# A nanobody against 8-oxo-dGTP diphosphatase

The target was a bacterial 8-oxo-dGTP diphosphatase.

Target sequence: MRVVAAVIKKEDKILIARRKEGKHLEFKWEFPGGKVEEGEKEEITIERELLEEFNVKVKVHQFITESFYDYGHIKVKLMAYLVEHIDGVFNPTDHDKIEWIKIEDQKQYDFAPADIPINDYLLAHGI

Starting nanobody, numbered sequentially along the chain: QVQLQESGGGLVEAGGSLRLSCLGSGLTSIFLGVGWFRQAPGKEREFVASIDLGDGSTNYADSVKGRFTISRDNAKNTVYLQMSSLKPEDTAVYYCAGDLVYRKSVWGQGTQVTVSS

Folding the sequences together gives this model.
Amino acid sequence: MRVVAAVIKKEDKILIARRKEGKHLEFKWEFPGGKVEEGEKEEITIERELLEEFNVKVKVHQFITESFYDYGHIKVKLMAYLVEHIDGVFNPTDHDKIEWIKIEDQKQYDFAPADIPINDYLLAHGI
Amino acid sequence: QVQLQESGGGLVEAGGSLRLSCLGSGLTSIFLGVGWFRQAPGKEREFVASIDLGDGSTNYADSVKGRFTISRDNAKNTVYLQMSSLKPEDTAVYYCAGDLVYRKSVWGQGTQVTVSS
Repeated sequence: MRVVAAVIKKEDKILIARRKEGKHLEFKWEFPGGKVEEGEKEEITIERELLEEFNVKVKVHQFITESFYDYGHIKVKLMAYLVEHIDGVFNPTDHDKIEWIKIEDQKQYDFAPADIPINDYLLAHGI
Repeated sequence: QVQLQESGGGLVEAGGSLRLSCLGSGLTSIFLGVGWFRQAPGKEREFVASIDLGDGSTNYADSVKGRFTISRDNAKNTVYLQMSSLKPEDTAVYYCAGDLVYRKSVWGQGTQVTVSS
């Protein structure tokens, strides 16, 4: 399964979002994103998901890294892109919090398992 | 988009049993876990039970422990809630909900369970 993640940078900080309560991964932190639909380009998926989930317009820049995670019954390929916020005010619909954090502070947050390799990459290489 | 559909609700006398079903196309291939939730009139939705579709581990609300059992049939893409020793307080709309691997949740439309005294 192909999934995209948006690493939205503002100065030296990146945006992270916390999943709402009442879900299996509730209160886990993640990068914004979603499933790549059949026939959809990954950049289009990012733009669509950020508009749907946060009511913002974004511009997708370069590919950063990928994470391959095996949940046992499901295998996920998570593709991370550098993303720029263009317009709108973040209004999360599937998340109860958003935070702008420095990359080095990410270990203070309980991340979803598939996002951890992206965090490790950002710590090692920066943006 | 994947959808969840509940079935098996109805009217039952106190002390009786019902089995609810949650069917989802591709349920075992795209969901990390599935849970049952319920909402009585004028109350907030509350957690009932959940199952991890990877390792099969289960969790229950204290109010239903020992009376309700969550299970799955991977071949049928179905999660079940077996309800026993039903009480009038169990009267509610029961929802199944699942966490998709790709960061979204899916909710069914609900099935009514009514327990008469």

All structures and binding effects described here came from computation, and none was measured.

## The binder's CDR loops

The first step made L53→N/G54→Y in the binder's CDR2. The starting design could not be placed reliably on the target, so neither old residue had known partners. The calculation disfavored the pair. The variant's placement was also uncertain, so contacts could not explain the result.

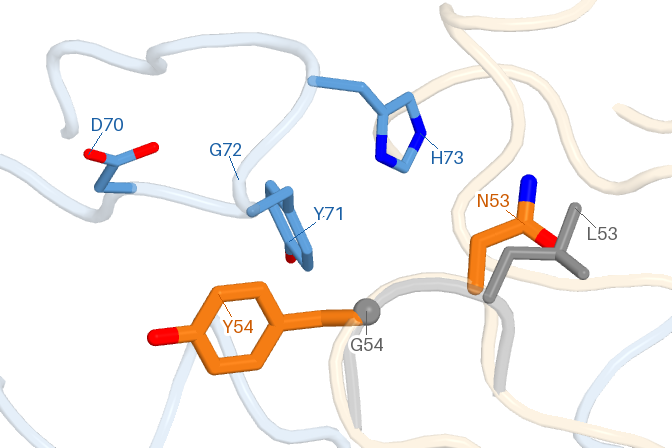
L53→N/G54→Y near target D70, Y71, G72 and H73, with the old binder laid onto the new pose, old side chains in gray, new ones in orange and target residues in blue. The close-ups each come from a single predicted structure, whose polar contacts are dashed; the text counts only contacts that most of the models share.

Next, S29→L/L53→G added a hydrophobic side chain to CDR1 and removed one from CDR2, again at positions without known contacts. This was predicted to weaken binding, and no dependable pose emerged.

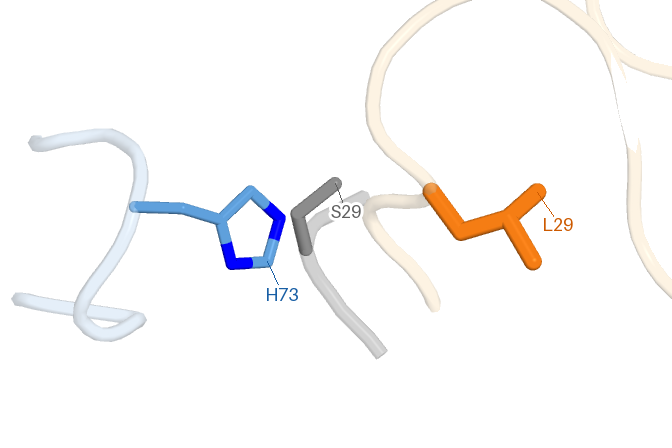
S29→L near target H73, with the old binder laid onto the new pose.

In CDR3, D99→T/R103→F replaced oppositely charged residues with neutral ones. By the score it was about level with the starting design, and its position on the target stayed unresolved.

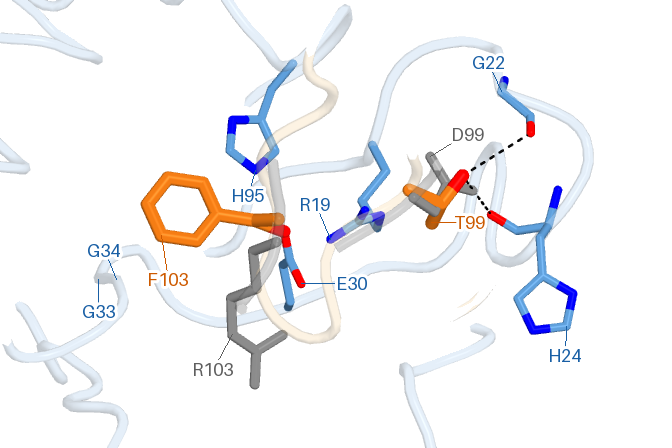
D99→T/R103→F with target R19, G22, H24, E30, G33 and G34.

L32→F/R103→M put an aromatic ring in CDR1 and a flexible, uncharged chain in CDR3. The variant was inferior by the score, with no trustworthy contacts to say why.

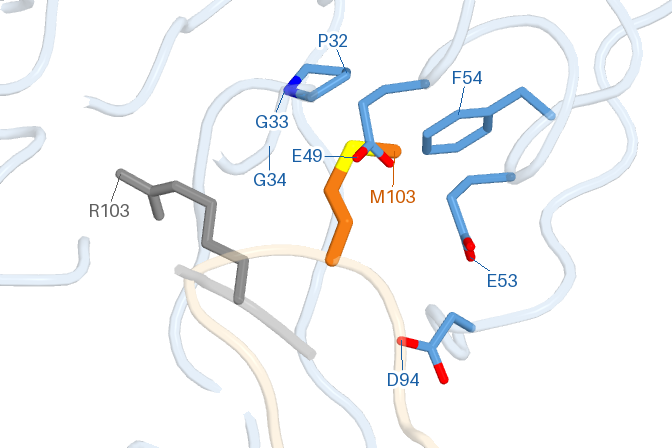
R103→M with target P32, G33, G34, E49 and E53.

Y102→D exchanged a CDR3 ring for a short acidic side chain. Predicted binding was essentially unchanged. With both poses uncertain, this said little about what the position needed.

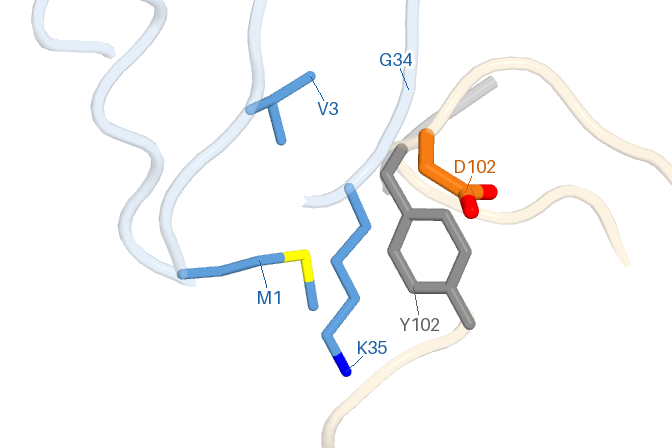
Y102→D with target M1, V3, G34 and K35.

F31→M/L32→T made a hydrophobic stretch of CDR1 less bulky and more polar. The calculation disfavored it and again found no reliable placement.

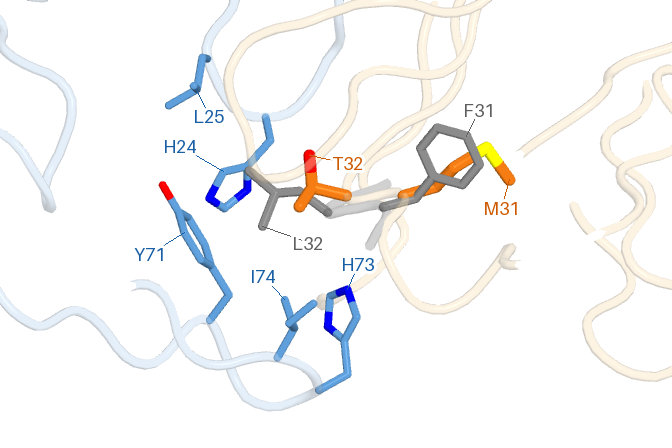
F31→M/L32→T with target H24, L25, Y71, H73 and I74.

L32→F returned in L32→F/G54→P, where proline restricted the CDR2 backbone at a flexible glycine. The combination was predicted to weaken binding, and the binder remained unplaced.

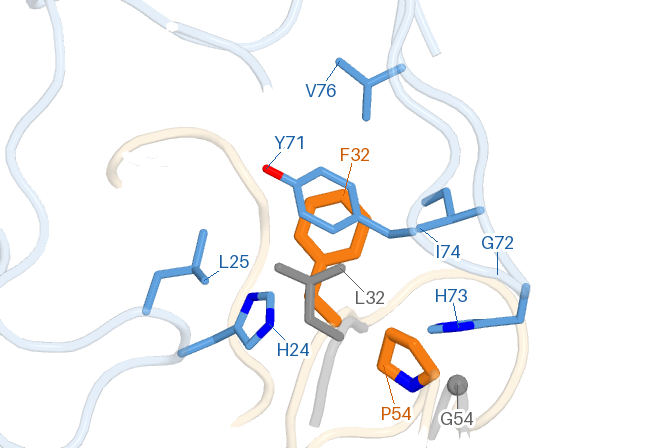
L32→F/G54→P with target H24, L25, Y71, H73 and V76.

L32→W/R103→H brought a still larger ring into CDR1 and histidine into CDR3. This was inferior by the score, with the pose still unsettled. Every variant that replaced L32 had fared worse, which hinted that leucine suited the position, although each carried another mutation.

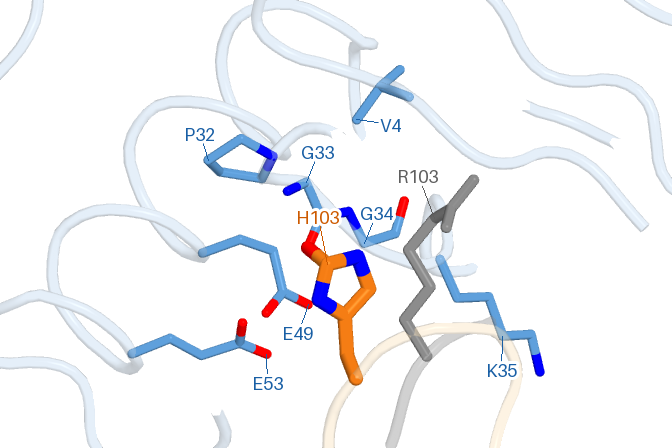
R103→H with target V4, P32, G33, G34, E49 and E53.

T28→H/G54→N placed polar side chains in CDR1 and CDR2. The calculation showed no clear preference and gave no dependable contacts.

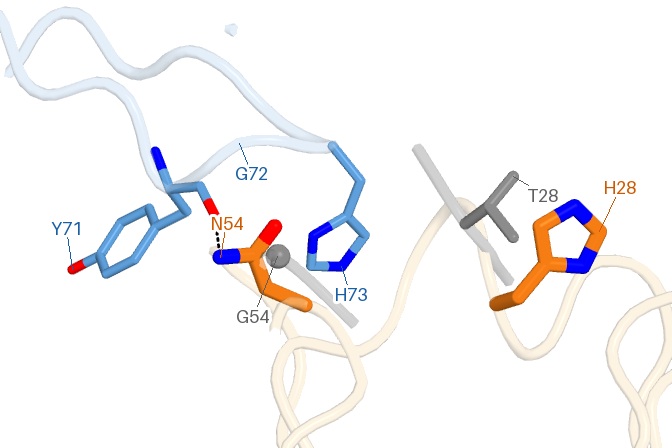
T28→H/G54→N with target Y71, G72 and H73.

G54→I put a branched hydrophobic side chain at the same CDR2 position. Predicted binding hardly moved, and the pose stayed in doubt. None of the mutations so far was carried forward, so the starting sequence remained the working design.

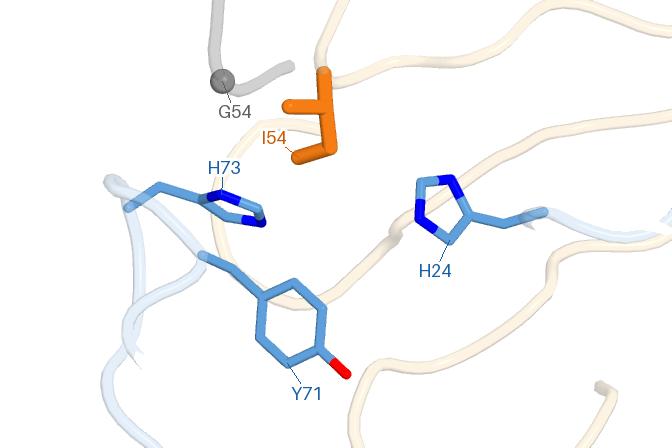
G54→I with target H24, Y71 and H73.

## The base of CDR2

S50→N replaced a small hydroxyl side chain, with no established partner, by a longer amide. It was predicted to strengthen binding, and the variant became the working design. The binder now had a credible pose, in which N50 hydrogen-bonded to the backbone of target G22. Glycine leaves its backbone accessible, and asparagine's extra reach may have helped anchor this target loop. Because the mutation came alone, the gain could be assigned to it.

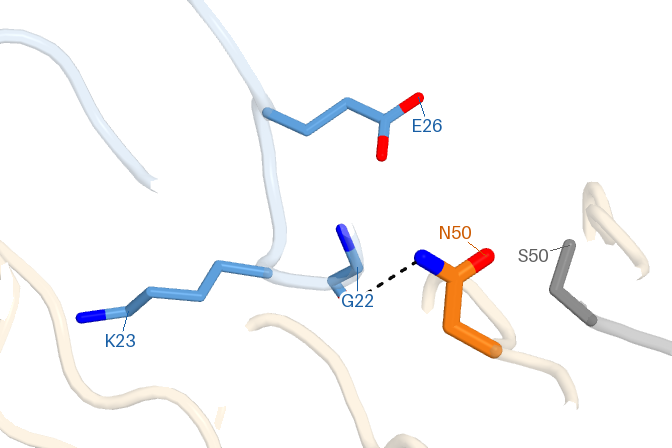
S50→N with target G22, K23 and E26.

## CDR3 positions 102 to 104

The next step was R103→G/K104→R. Binder R103 had lain against target E30, P32 and G33, forming a salt bridge with E30, while its backbone hydrogen-bonded to target K23. Binder K104 had made a salt bridge with target E52 but also sat near the like charge of target R48. The pair was predicted to strengthen binding greatly and was carried forward.

G103 kept the bond to K23 and added a backbone-to-backbone hydrogen bond with target G33. R104 rested against target E52, E53 and D94, with neither the salt bridge nor the unfavorable neighbor. Nearby, the backbone of binder V101 bonded to target R19, and binder Y102 gained contact with target V4 and A5, although V101 left target M1. Removing the long side chain at 103 plausibly let the loop settle closer, outweighing the lost salt bridges. Relief of repulsion at 104 may also have helped, and the two effects could not be separated.

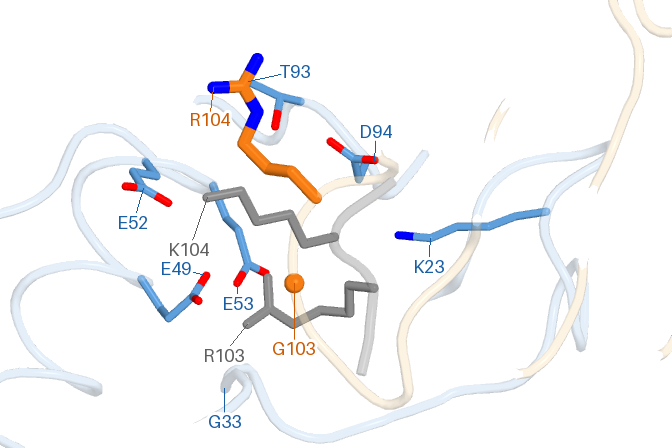
R103→G/K104→R with target K23, G33, E49, E52, E53 and D94.

Y102→R/R104→I followed. The tyrosine had been surrounded by target V3, V4, A5, E30, G33, G34, L78 and D115, and had hydrogen-bonded to D115. R104 had been lying against E52, E53 and D94. The variant was superior by the score and became the working design.

R102 gave up V4 and A5 but formed salt bridges with target E30 and D115 and a hydrogen bond to the backbone of target F31. I104 kept its predecessor's neighbors, and the backbone of binder L100 gained a bond to target R19. Arginine seemed to suit this pocket because its aliphatic stem could lie along V3 and L78 while its charged tip reached the acids, despite the positive R19 nearby. That was an inference, since position 104 changed too.

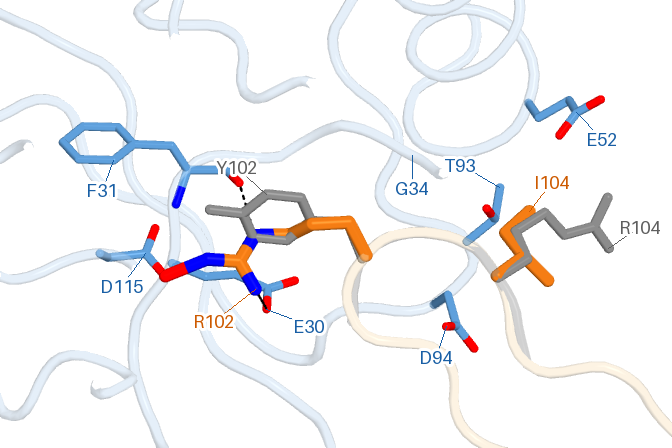
Y102→R/R104→I with target E30, F31, G34, E52, D94 and D115.

## The end of CDR3 and the CDR1 edge

I104→R/S105→M restored the arginine and enlarged the next residue. Binder I104 had touched target E52, E53 and D94, and S105 had hydrogen-bonded to D94 through its backbone. The calculation disfavored the change, and it was not kept. R104 had the same neighbors, while M105 retained the backbone bond and also touched target K23. Binder D99 gained a salt bridge with target R19, but L100 lost its bond to R19 and R102 lost contact with target L78. The added contacts may have come at the cost of how well CDR3 was seated.

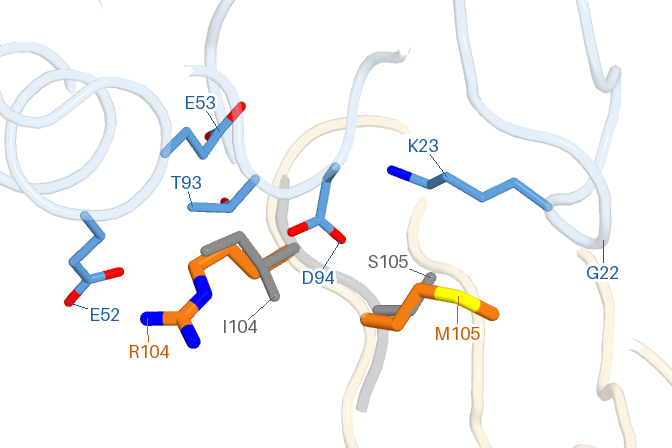
I104→R/S105→M with target G22, K23, E52, E53 and D94.

T28→A/S105→M paired the same methionine with a smaller CDR1 residue. Binder T28 had only grazed target H73 and I74, and S105 had its backbone bond to D94. This variant was far inferior by the score and was dropped. It could no longer be placed reliably, so no new contacts could be assigned.

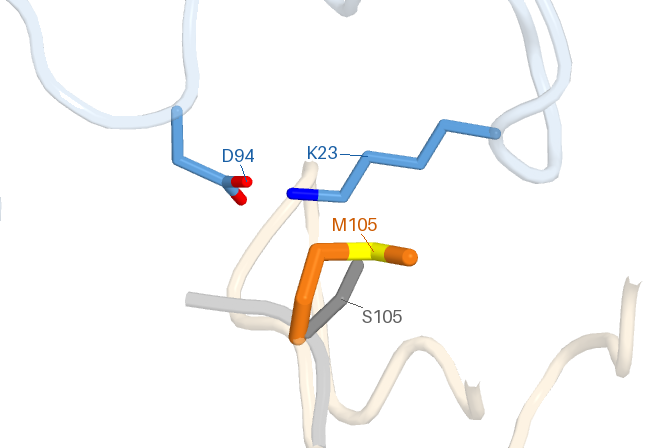
S105→M with target K23 and D94, with the variant laid onto the earlier design's pose.

S105→M was then made alone, at the serine whose backbone bonded to target D94. It was predicted to weaken binding sharply and was also discarded. The pose again became uncertain, showing that methionine could do this without T28→A. A long side chain here may disturb the loop's fit, but the contacts did not explain why the penalty had been milder alongside R104.

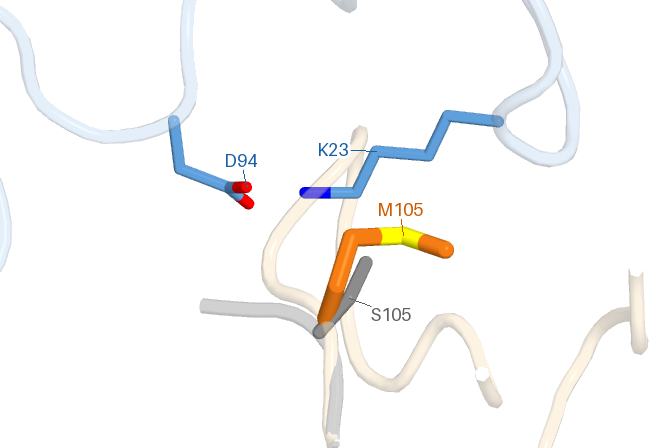
S105→M alone with target K23 and D94, with the variant laid onto the earlier design's pose.

T28→A/G33→S lay entirely in CDR1. Binder T28 had brushed target H73 and I74, and binder G33 had made only faint contact with target H24. The calculation strongly disfavored the pair. A28 kept the light contacts, and S33 pressed against H24 and hydrogen-bonded to its backbone. However, binder D52 stopped resting against H24, and both L100 and V101 lost their backbone bonds to target R19. V101 now touched target M1 and K35, and the backbone of G103 bonded to target E30. Even a small side chain at 33 may have displaced H24 and shifted CDR3, though a contribution from T28→A could not be excluded.

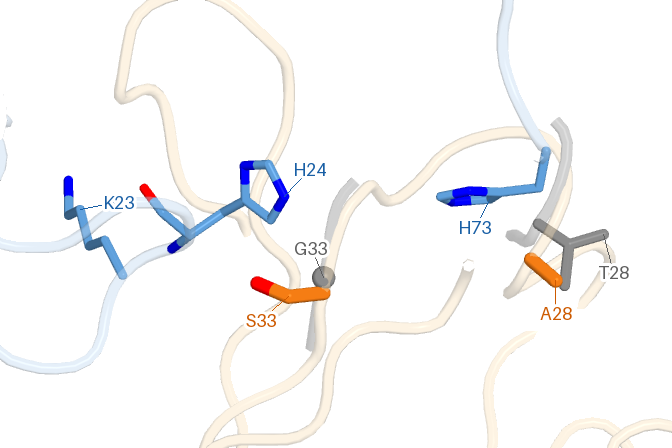
T28→A/G33→S with target K23, H24 and H73.

## The whole interface

The best design overall carried S50→N/Y102→R/R103→G/K104→I. It was far superior to the start by the score, and its interface was predicted with moderate confidence.

Final sequence: QVQLQESGGGLVEAGGSLRLSCLGSGLTSIFLGVGWFRQAPGKEREFVANIDLGDGSTNYADSVKGRFTISRDNAKNTVYLQMSSLKPEDTAVYYCAGDLVRGISVWGQGTQVTVSS

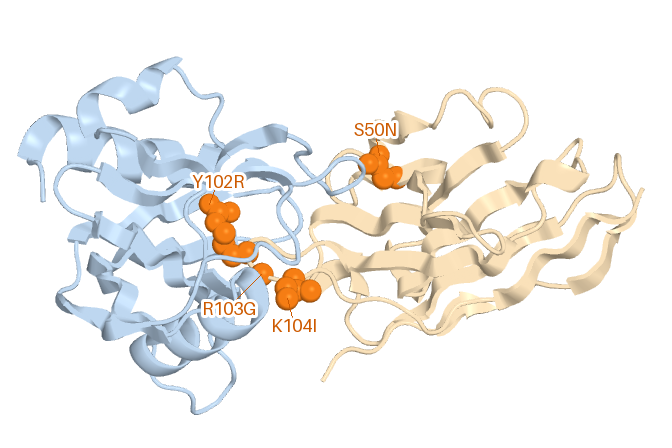
The final complex, with the target in pale blue, the binder in pale orange and side chains that differ from the start as orange spheres.

The predictions favored a closely seated CDR3, with arginine at binder position 102 reaching target E30 and D115, and glycine at 103 letting its backbone meet target K23 and G33. Hydrophobic V101 lay against target V3, Y71 and V76, while the backbones of L100 and V101 held target R19. Isoleucine was accommodated at 104 beside target E52, E53 and D94, so that acidic patch did not appear to require a positive partner. At 105, small serine was preferred to methionine.

The calculations also favored asparagine at 50, bonded to target G22, which binder framework residues F37 and F47 touched as well. Binder L32, D52 and D99 surrounded target H24, and binder F31, L53 and G54 met target H73, although these roles rested mainly on the modelled pose.

The clearest mutation to avoid was methionine at 105. On evidence from paired mutations, the predictions also argued against a long side chain at 103, adding one at 33, or replacing L32. New contacts were not enough in themselves, as variants that gained some while loosening the CDR3 backbone's hold on target R19 were predicted to bind more weakly.